# Swaps in a minibinder against Apyc1

The target is the anti-Pycsar protein Apyc1 from Paenibacillus harenae.

Target sequence: MHIRMVGTGSAFAKKFDNNNALLEQDGCCLLIDCGITLPKALYQMGLAFPEIDAVLISHIHADHVGGLEEFAFQMMFKYNRKPVLFIADTLIEPLWEHTLRGGLTQDPLNKLEHFFDVRPIIANTETELFPGLRVKLLPTKHIPNKPSYSFLFNDRFFYSADMRFDKELLLRLADGGVQTIFHDCQLEEPGVVHASLNELLTLPESVQKKTWLMHYGDTIDQYQGRTGHMRIVEPQRRYEV

Starting binder sequence: RPLTPEELRDERLVERLRREWAEYRERHRRYGDDGDPDDPYGDRGSYETFFKFIEEFLKKHRR

Modelled complex:
């Protein structure tokens, strides 16, 4: 598997695009989240929407779903295709009713399924997305009373999306054979809805060596050499995971 | 739950819309009206064409 972060920015970062990723396996391309900045960032990378075979959504915030309206319309207008949407079953109704309906509805088009090939996923079960690419959606804490998911790919690559610090989960994942962790990182204290850098620094060295920091603020350059054994994901750089 | 007759009619209308849009786009593309190939995200002509198509489609298929 190879991953490129389209952007590595926190929700309101200005120096980095939204924390969305392209995960590639055996000629298939998965977009992980589609935020407000994704369509322009994709264009700047020289990529077109049809090069994305499916989208996987972690949770409903603008930096993770805010580009889905443009994605749906571009695929319809220019290509007459429904993009595949992998999404936890718990997120489907709120995604349509509270986020996309207002912008996408145009008589007679008035359902999420009119724009996407919707593929519901049940959390804590393994789902094959493409040949050779499997995911388990792990419910993780982010915002109280809002469903949010992290991703375990092929039992070896953990992608946190947005989650609070959960040391026990990360230790279990490492003990379970996870080789690479991409984890969101709030640079400032205290961590409330994201793991803070200081919280992540409490991880054992062996776990830190597997961990790459993403979803960070504009001041990340001030933290070079201050991340312990953890590394910083560079936007648009290709990583083998 | 099974769809109502009205819901089934609506789904058939949407299926027809997508089929006719595919045909309309193909005719449009063949005559070079699809916009700039060097601007894959540009919607000049395509944006107007889609909304014009939708308006005409609804007039034709909905009384």
């Amino acid at each position: 598997m190879h991953i490129r972060m389209v952007g590595t920015g926190s929700a309101f970062a200005k120096k980095f695009d939204n924390n969305n990723a392209l995960l590639e396996q055996d000629g298939c391309c998965l977009l992980i989240d589609c935020g407000i900045t994704l369509p322009k960032a994709l264009y700047q990378m020289g990529l077109a929407f049809p090069e994305i075979d499916a989208v996987l959504i972690s949770h409903i915030h603008a930096d993770h779903v805010g580009g889905l309206e443009e994605f749906a319309f571009q695929m319809m207008f220019k290509y007459n295709r429904k993009p595949v949407l992998f999404i936890a079953d718990t997120l489907i109704e709120p995604l349509w009713e509270h986020t996309l309906r207002g912008g996408l509805t145009q008589d007679p088009l008035n359902k999420l399924e009119h724009f996407f090939d919707v593929r519901p996923i049940i959390a804590n079960t393994e789902t094959e997305l493409f040949p050779g690419l499997r995911v388990k959606l792990l419910p993780t804490k982010h915002i109280p009373n809002k469903p949010s998911y992290s991703f375990l790919f092929n039992d070896r690559f953990f992608y946190s999306a947005d989650m609070r610090f959960d040391k026990e989960l990360l230790l279990r994942l490492a003990d379970g054979g996870v080789q690479t962790i991409f984890h969101d990182c709030q640079l400032e204290e205290p961590g409330v809805v994201h793991a803070s850098l200081n919280e992540l620094l409490t991880l054992p060295e062996s776990v830190q060596k597997k961990t790459w920091l993403m979803h960070y603020g504009d001041t990340i350059d001030q933290y070079q050499g201050r991340t312990g054994h953890m590394r910083i994901v560079e936007p648009q750089r290709r990583y083998e995971v | 739950r099974p769809l109502t007759p009205e819901e089934l009619r609506d789904e058939r209308l949407v299926e027809r819309l997508r089929r006719e849009w595919a045909e309309y786009r193909e005719r449009h593309r063949r005559y070079g009206d699809d916009g700039d190939p060097d601007d894959p995200y540009g919607d000049r002509g395509s944006y107007e064409t889609f909304f014009k198509f939708i308006e005409e489609f609804l007039k034709k298929h909905r009384r």

Every binding outcome here rests on an assessment of a predicted interface, so structures and outcomes alike are computed rather than measured.

## Trial 1: Glu11 to Asn and Phe50 to Met

Predicted binding is essentially unchanged from the starting design. In the binder's first helix, neutral Asn11 keeps the hydrogen bond to target His114 but loses the salt bridge to Lys111. In the second helix, Met50 rests on target Phe77, where the phenylalanine also covered Met76. The pose shifts, and new salt bridges from binder Glu7 and Glu15 to target Lys111 and Lys82 may compensate. Neither swap is kept.

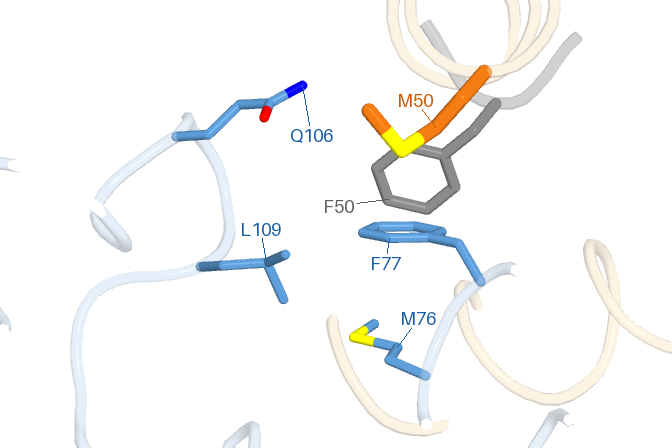
Phe50 to Met, with the old side chain gray, the new one orange, and target Met76, Phe77, Gln106 and Leu109 blue. These views use one predicted model apiece and draw its polar contacts as dashes; only those that persist from model to model count as bonds in the text.

## Trial 2: Arg18 to Tyr, Arg25 to Gln and Ser46 to Thr

These swaps bring a large predicted loss and are dropped. Both arginines lie in the binder's first helix and donate hydrogen bonds to the target backbone, Arg18 at His114 and Arg25 at Phe77 and Lys78. Binder loop residue Ser46 has no lasting contact. The variant cannot be placed reliably on the target, so its contacts cannot show which swap does the harm.

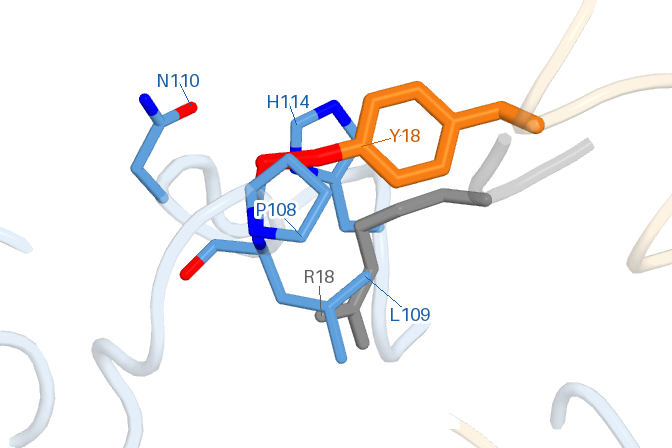
Arg18 to Tyr, with the old binder overlaid on the new pose and target Pro108, Leu109, Asn110 and His114 drawn.

## Trial 3: Arg25 to Ile, Asp39 to Gln and Gly42 to Glu

The combination is predicted to be tolerated, without displacing the starting design. Binder Ile25 has no side-chain donor for the backbone of target Phe77 and Lys78, and only grazes them. In the binder's loop, Gln39 makes no steady contact and Glu42 brushes target Lys78 and Tyr79. The arginine's hydrogen bonds appear dispensable here.

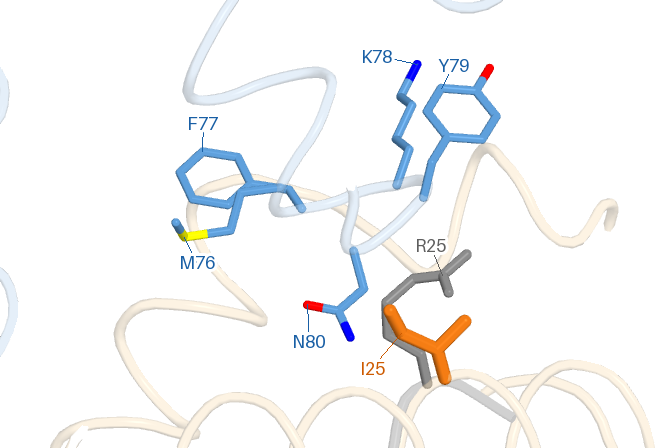
Arg25 to Ile beside target residues Met76 through Asn80.

## Trial 4: Arg25 to Ala and Phe51 to Gln

This pair comes out about level in the prediction and is not adopted. Trimming binder Arg25 to alanine removes its contacts, again suggesting that the long side chain is optional. In the second helix, Gln51 hydrogen-bonds to target Gln106, against which the phenylalanine used to pack. An amide is a chemically reasonable partner for another amide.

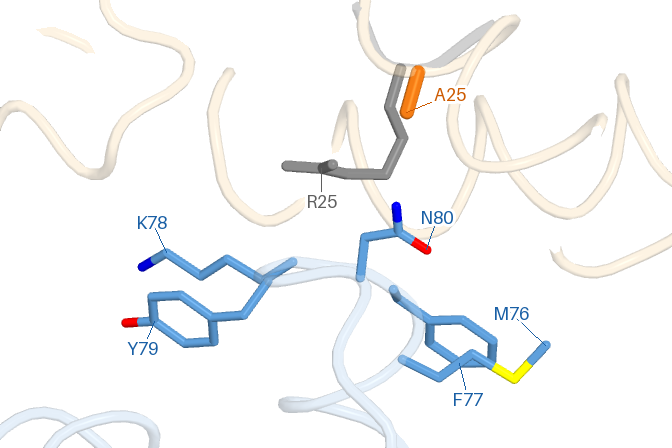
Arg25 to Ala, shown with target Met76 through Asn80.

## Trial 5: Gly42 to Ser, Asp43 to Glu and Arg62 to Asn

There is no clear predicted gain or loss, so the starting design stays. In the binder's loop, the longer Glu43 reaches target Lys78 for a salt bridge, while Ser42 finds no stable partner. Near the binder's end, Asn62 gives up the arginine's salt bridge to target Asp107. One charge pair may simply offset the other.

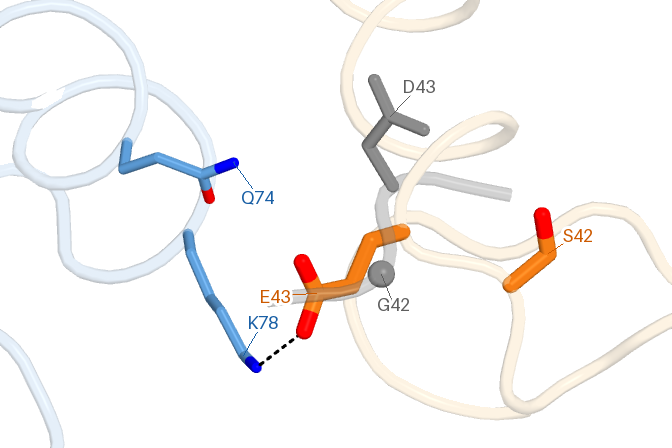
Asp43 to Glu and Gly42 to Ser, with target Gln74 and Lys78.

## Trial 6: Trp21 to Thr, Arg25 to Trp and Tyr47 to Met

The variant underperforms severely in silico and is discarded. Binder Trp21, in the first helix, normally lies against target Phe77 and Asn80 and hydrogen-bonds to the Met76 backbone. Binder Tyr47 meets the same Phe77 from the second helix. Removing two aromatic neighbours of that ring is a plausible cause, but no dependable pose emerges, and the bulky Trp25 could contribute.

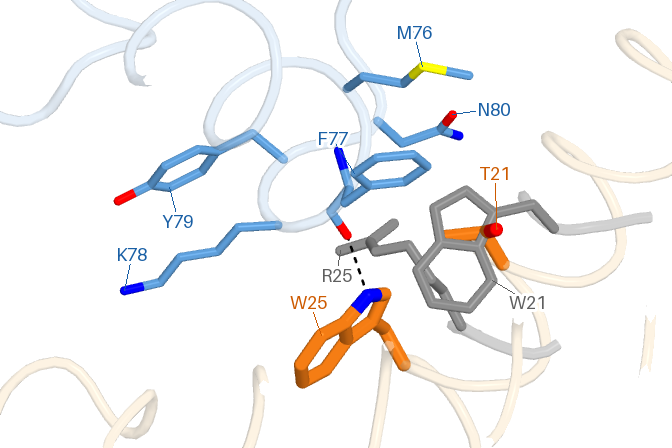
Arg25 to Trp and Trp21 to Thr, with target Met76 through Asn80.

## Trial 7: Glu11 to Trp and Arg18 to Leu

Predicted binding is reduced, and both swaps are left behind. Two charged residues in the first helix become hydrophobic. Tryptophan cannot form the salt bridge to target Lys111, and leucine's side chain cannot donate a hydrogen bond to the backbone of target His114. These losses may explain the result, although the new pose is too uncertain to check.

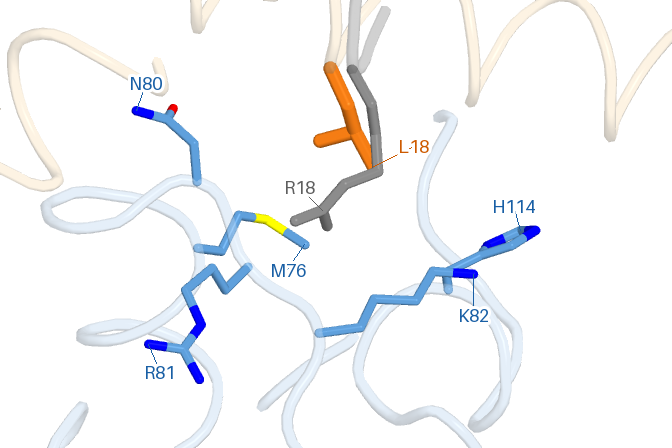
Arg18 to Leu, with target Met76, Asn80, Arg81, Lys82 and His114.

## Trial 8: Pro40 to Met and Gly42 to Tyr

These loop swaps come out behind in the prediction and are not kept. Binder Met40 spreads from target Tyr43 onto Gly46, Leu47 and Ala48, but loses the backbone hydrogen bond to Lys78. Binder Tyr42 adds contacts with target Gln74 and Phe77. The extra packing does not account for a loss. Proline and glycine both strongly influence backbone shape, so replacing them may disturb the loop.

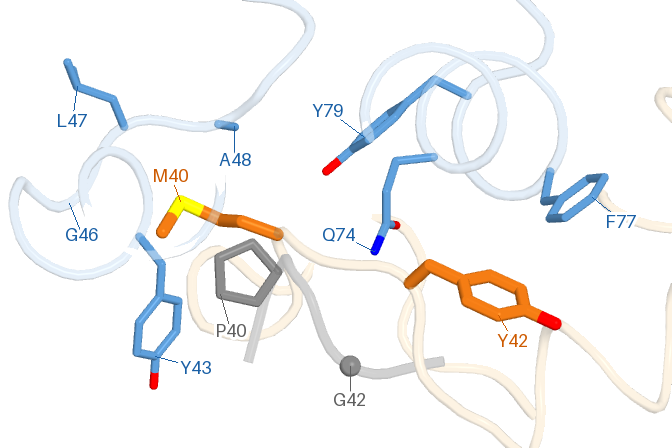
Pro40 to Met and Gly42 to Tyr, with target residues including Tyr43, Leu47, Gln74 and Phe77.

## Trial 9: Gly32 to Asn and Phe51 to Ala

Predicted binding holds roughly steady, leaving the starting design in place. Binder loop position 32 has no lasting target contact with either residue. Ala51 only skims target Gln106, so the phenylalanine ring apparently adds little against that polar side chain.

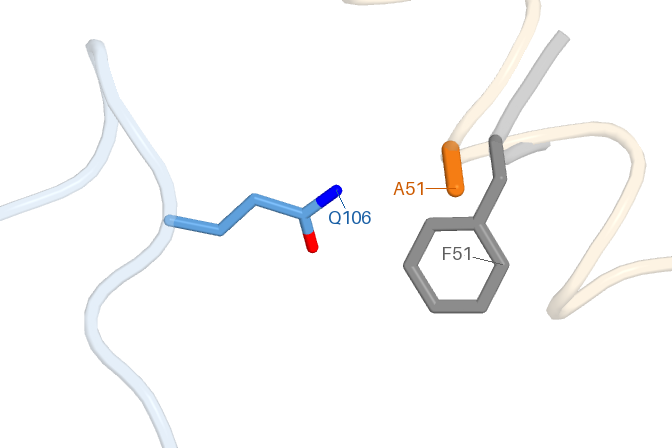
Phe51 to Ala beside target Gln106.

## Trial 10: Ala22 to Tyr, Pro40 to Thr and Tyr47 to Ile

Together these swaps are predicted to be damaging, and none is retained. In the first helix, Tyr22 leans on target Asn80, while binder Ile47 keeps contact with target Phe77 and adds Phe73. Binder Thr40 preserves the backbone hydrogen bond to target Lys78 but leaves Tyr43. A second loss involving Pro40 hints that the loop prefers proline, though neither trial isolates it.

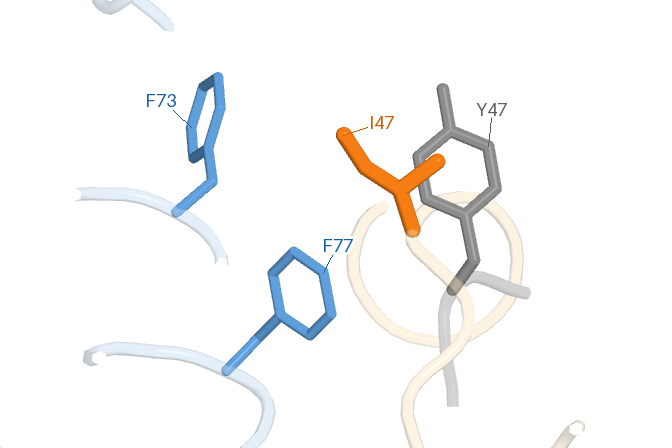
Tyr47 to Ile, with target Phe73 and Phe77.

## Trial 11: Leu13 to Met and Asp39 to Met

The result is a predicted loss, so the pair is set aside. Met13, in the first helix, still sits on target Pro108, and binder Met39 now packs against target Lys78. However, binder Val14 and Leu58 both lose Pro108, and Phe51 loses target Gln106. Looser hydrophobic packing around the target's proline may outweigh the new loop contacts.

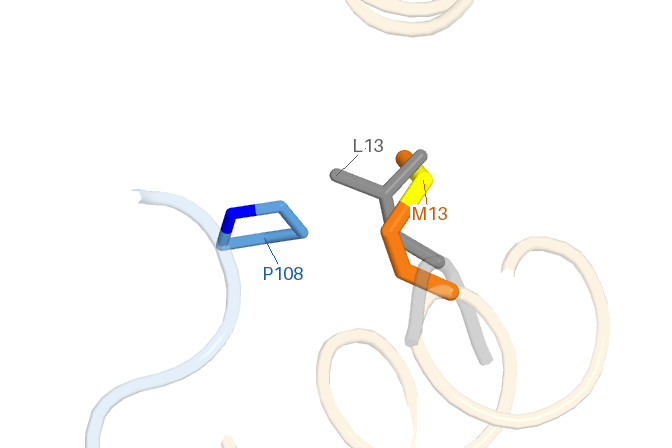
Leu13 to Met beside target Pro108.

## Trial 12: Ala22 to Tyr, Tyr41 to Leu and Leu58 to Lys

This set underperforms the starting design in silico and is dropped. Beforehand, binder Ala22 lightly touches target Asn80, loop residue Tyr41 packs against target Tyr43, and Leu58 in the second helix covers target Asp107 and Pro108. Losing an aromatic contact or putting a charge beside the proline could be costly, but without a trustworthy pose both ideas are conjecture.

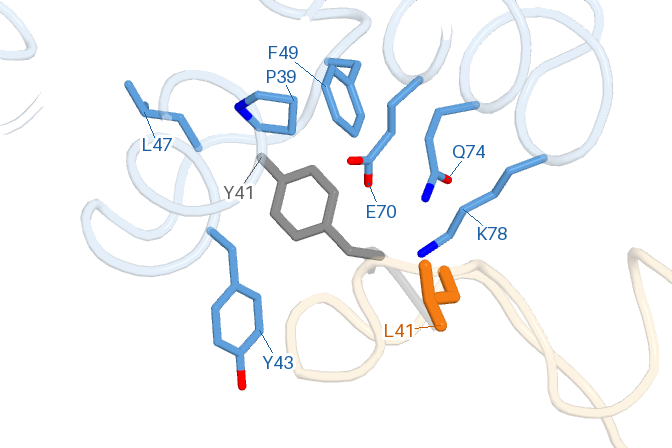
Tyr41 to Leu, with target residues including Tyr43, Leu47, Phe49 and Lys78.

## Trial 13: Ala22 to Ile and Tyr41 to Phe

In the prediction this pair falls behind, and the starting design remains the best design so far. Binder Ile22 packs against target Asn80. Phe41, lacking the hydroxyl, settles among target Leu42, Tyr43, Leu47, Ala48 and Phe49. Binder Arg18 loses its hydrogen bonds to Asn80, but that also happens in neutral trials, so the contacts offer no clear explanation.

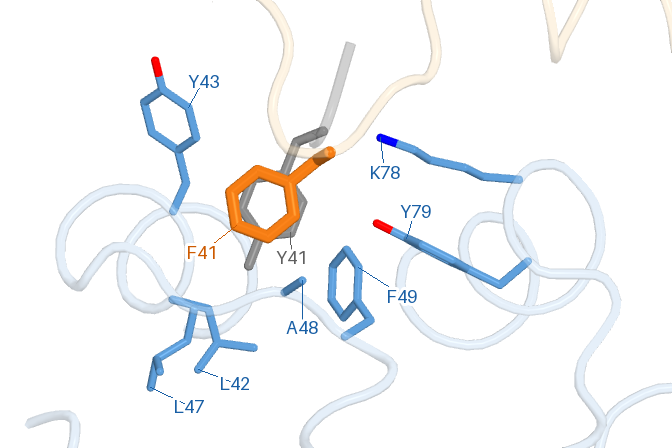
Tyr41 to Phe, with target residues including Leu42, Tyr43, Leu47, Ala48 and Phe49.

## Trial 14: Asp39 to Ile, Phe50 to Tyr and Phe51 to Thr

These swaps reduce predicted binding and are not carried forward. Binder Ile39 lies against target Lys78, and Thr51 hydrogen-bonds to target Gln106. Tyr50 keeps the packing on target Met76 and Phe77 but brings a hydroxyl to that nonpolar patch, which may be unfavorable. Alternatively, as in trial 11, a hydrophobic residue at binder position 39 may suit the loop poorly.

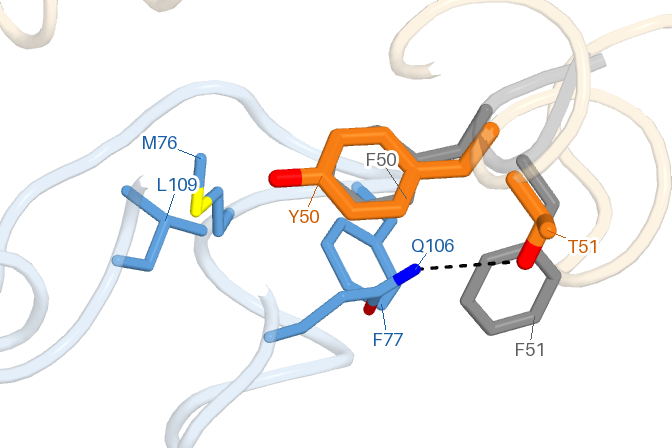
Phe50 to Tyr and Phe51 to Thr, with target Met76, Phe77, Gln106 and Leu109.

## Trial 15: Asp10 to Thr, Arg18 to Tyr and Gly45 to Phe

The variant outperforms the starting design in silico and becomes the best design so far. Binder Tyr18 keeps the hydrogen bond to the backbone of target His114 and packs against Met76, Asn80 and Lys82. A neutral ring with a donor may suit this site better than a positive charge beside a lysine. Thr10 in the first helix and Phe45 in the loop make only glancing contacts, while binder Ile54 gains packing on target Gln106. Tyrosine cannot take sole credit, since it arrives with two other swaps and was also part of the large loss in trial 2.

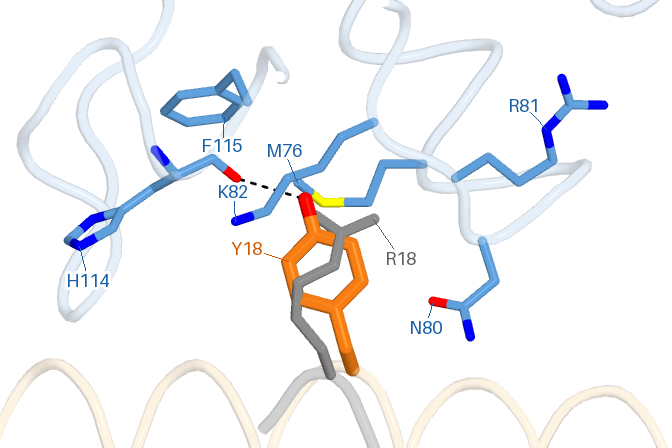
Arg18 to Tyr, with target residues including Met76, Asn80, Lys82 and His114.

## Trial 16: Glu11 to Asp, Tyr47 to Gly and Phe51 to Gln

Predicted binding is improved over the trial 15 design, and all three swaps are kept. Binder Asp11 holds both the salt bridge to target Lys111 and the hydrogen bond to His114, perhaps with less flexibility to give up. Gln51 hydrogen-bonds to target Gln106, as it did without a net gain in trial 4. Gly47 surrenders the tyrosine's packing on target Phe73 and Phe77, so contacts alone do not explain the improvement.

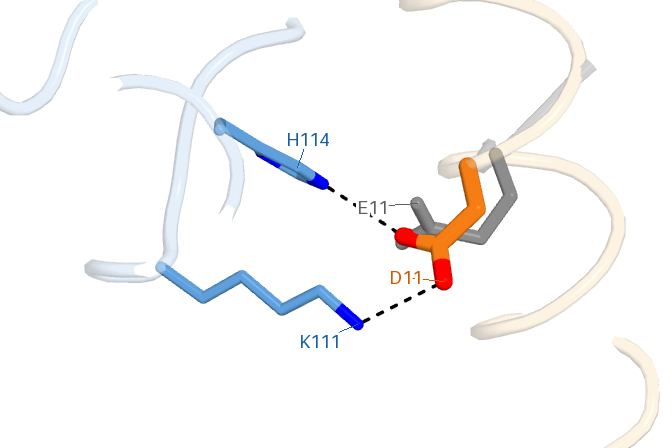
Glu11 to Asp, with target Lys111 and His114.

## Trial 17: Ala22 to Gly and Gly42 to Ser

A slight predicted gain makes this the best design so far. Binder Gly22, like the alanine, only brushes target Asn80. Ser42 gains a backbone hydrogen bond to target Lys78, and binder Pro40 and Leu17 pick up target Ala48 and Leu109, respectively. The loop may be better seated, but serine made no such bond in trial 5, so any benefit probably depends on the surrounding sequence.

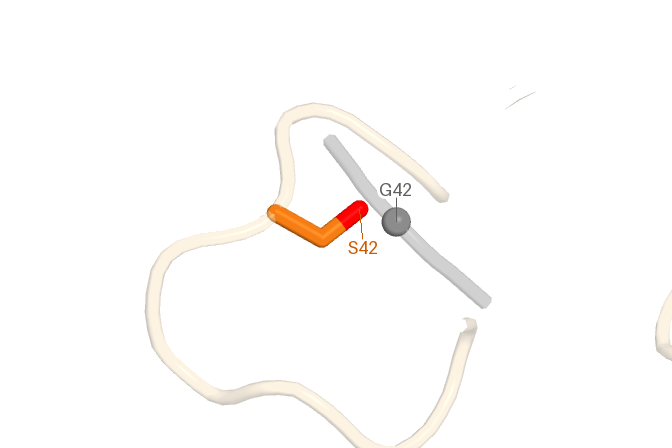
Gly42 to Ser, with no target residue near enough to be drawn.

## Trial 18: Val14 to Ser, Trp21 to Ser and Arg44 to Trp

This variant comes out far behind the trial 17 design in the prediction and is discarded. Binder Val14 had packed against target Pro108, Leu109 and His114, and Trp21 against target Phe77 and Asn80, while loop residue Arg44 scarcely reached target Lys78. Small polar serines probably strip the first helix of its hydrophobic anchors, although no reliable pose is available to confirm this.

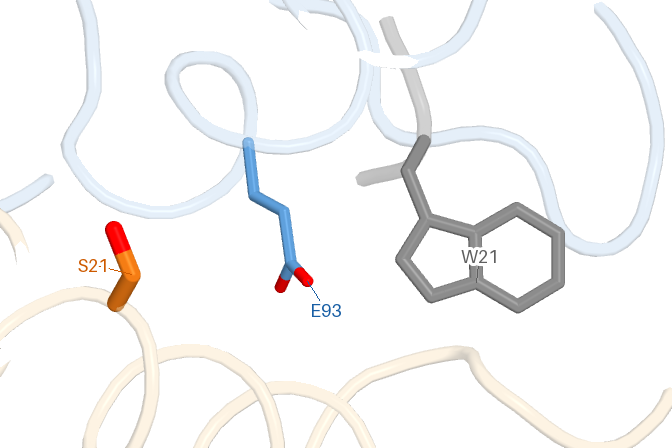
Trp21 to Ser, with the old binder overlaid on the new pose and target Glu93 drawn.

## The final design and what the target wants

The best design overall comes from trial 17 and combines the swaps of trials 15, 16 and 17. It far outperforms the starting design in silico, and its interface is predicted with moderate confidence.

Final binder sequence: RPLTPEELRTDRLVERLYREWGEYRERHRRYGDDGDPDDPYSDRFSGETFQKFIEEFLKKHRR

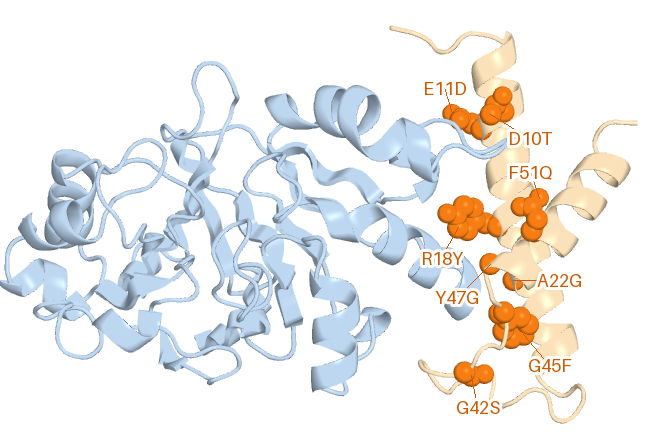
The final complex, with the target pale blue, the binder pale orange and side chains that differ from the start as orange spheres.

The predictions favor hydrophobic cover on two target patches. Binder Trp21 and Phe50 engage target Met76 and Phe77, while aliphatic binder residues Leu13, Val14, Leu17, Ile54 and Leu58 gather around target Pro108.

Around these patches, the favored binder has an acid at position 11 for target Lys111 and His114, tyrosine at 18 for the target's Asn80 and His114 backbone, and glutamine at 51 for target Gln106. Its loop keeps Pro40 and Tyr41, and its backbone hydrogen-bonds to target Lys78. Binder positions 25 and 51 can tolerate alanine, and 47 needs no ring in the final setting.

The predictions argue against small polar residues at binder positions 14 and 21, bulky ones at 22, hydrophobic ones at 39, and replacing Pro40 or Tyr41. Every swap was tested alongside others, so these preferences are inferences, and added contact alone often fails to improve predicted binding.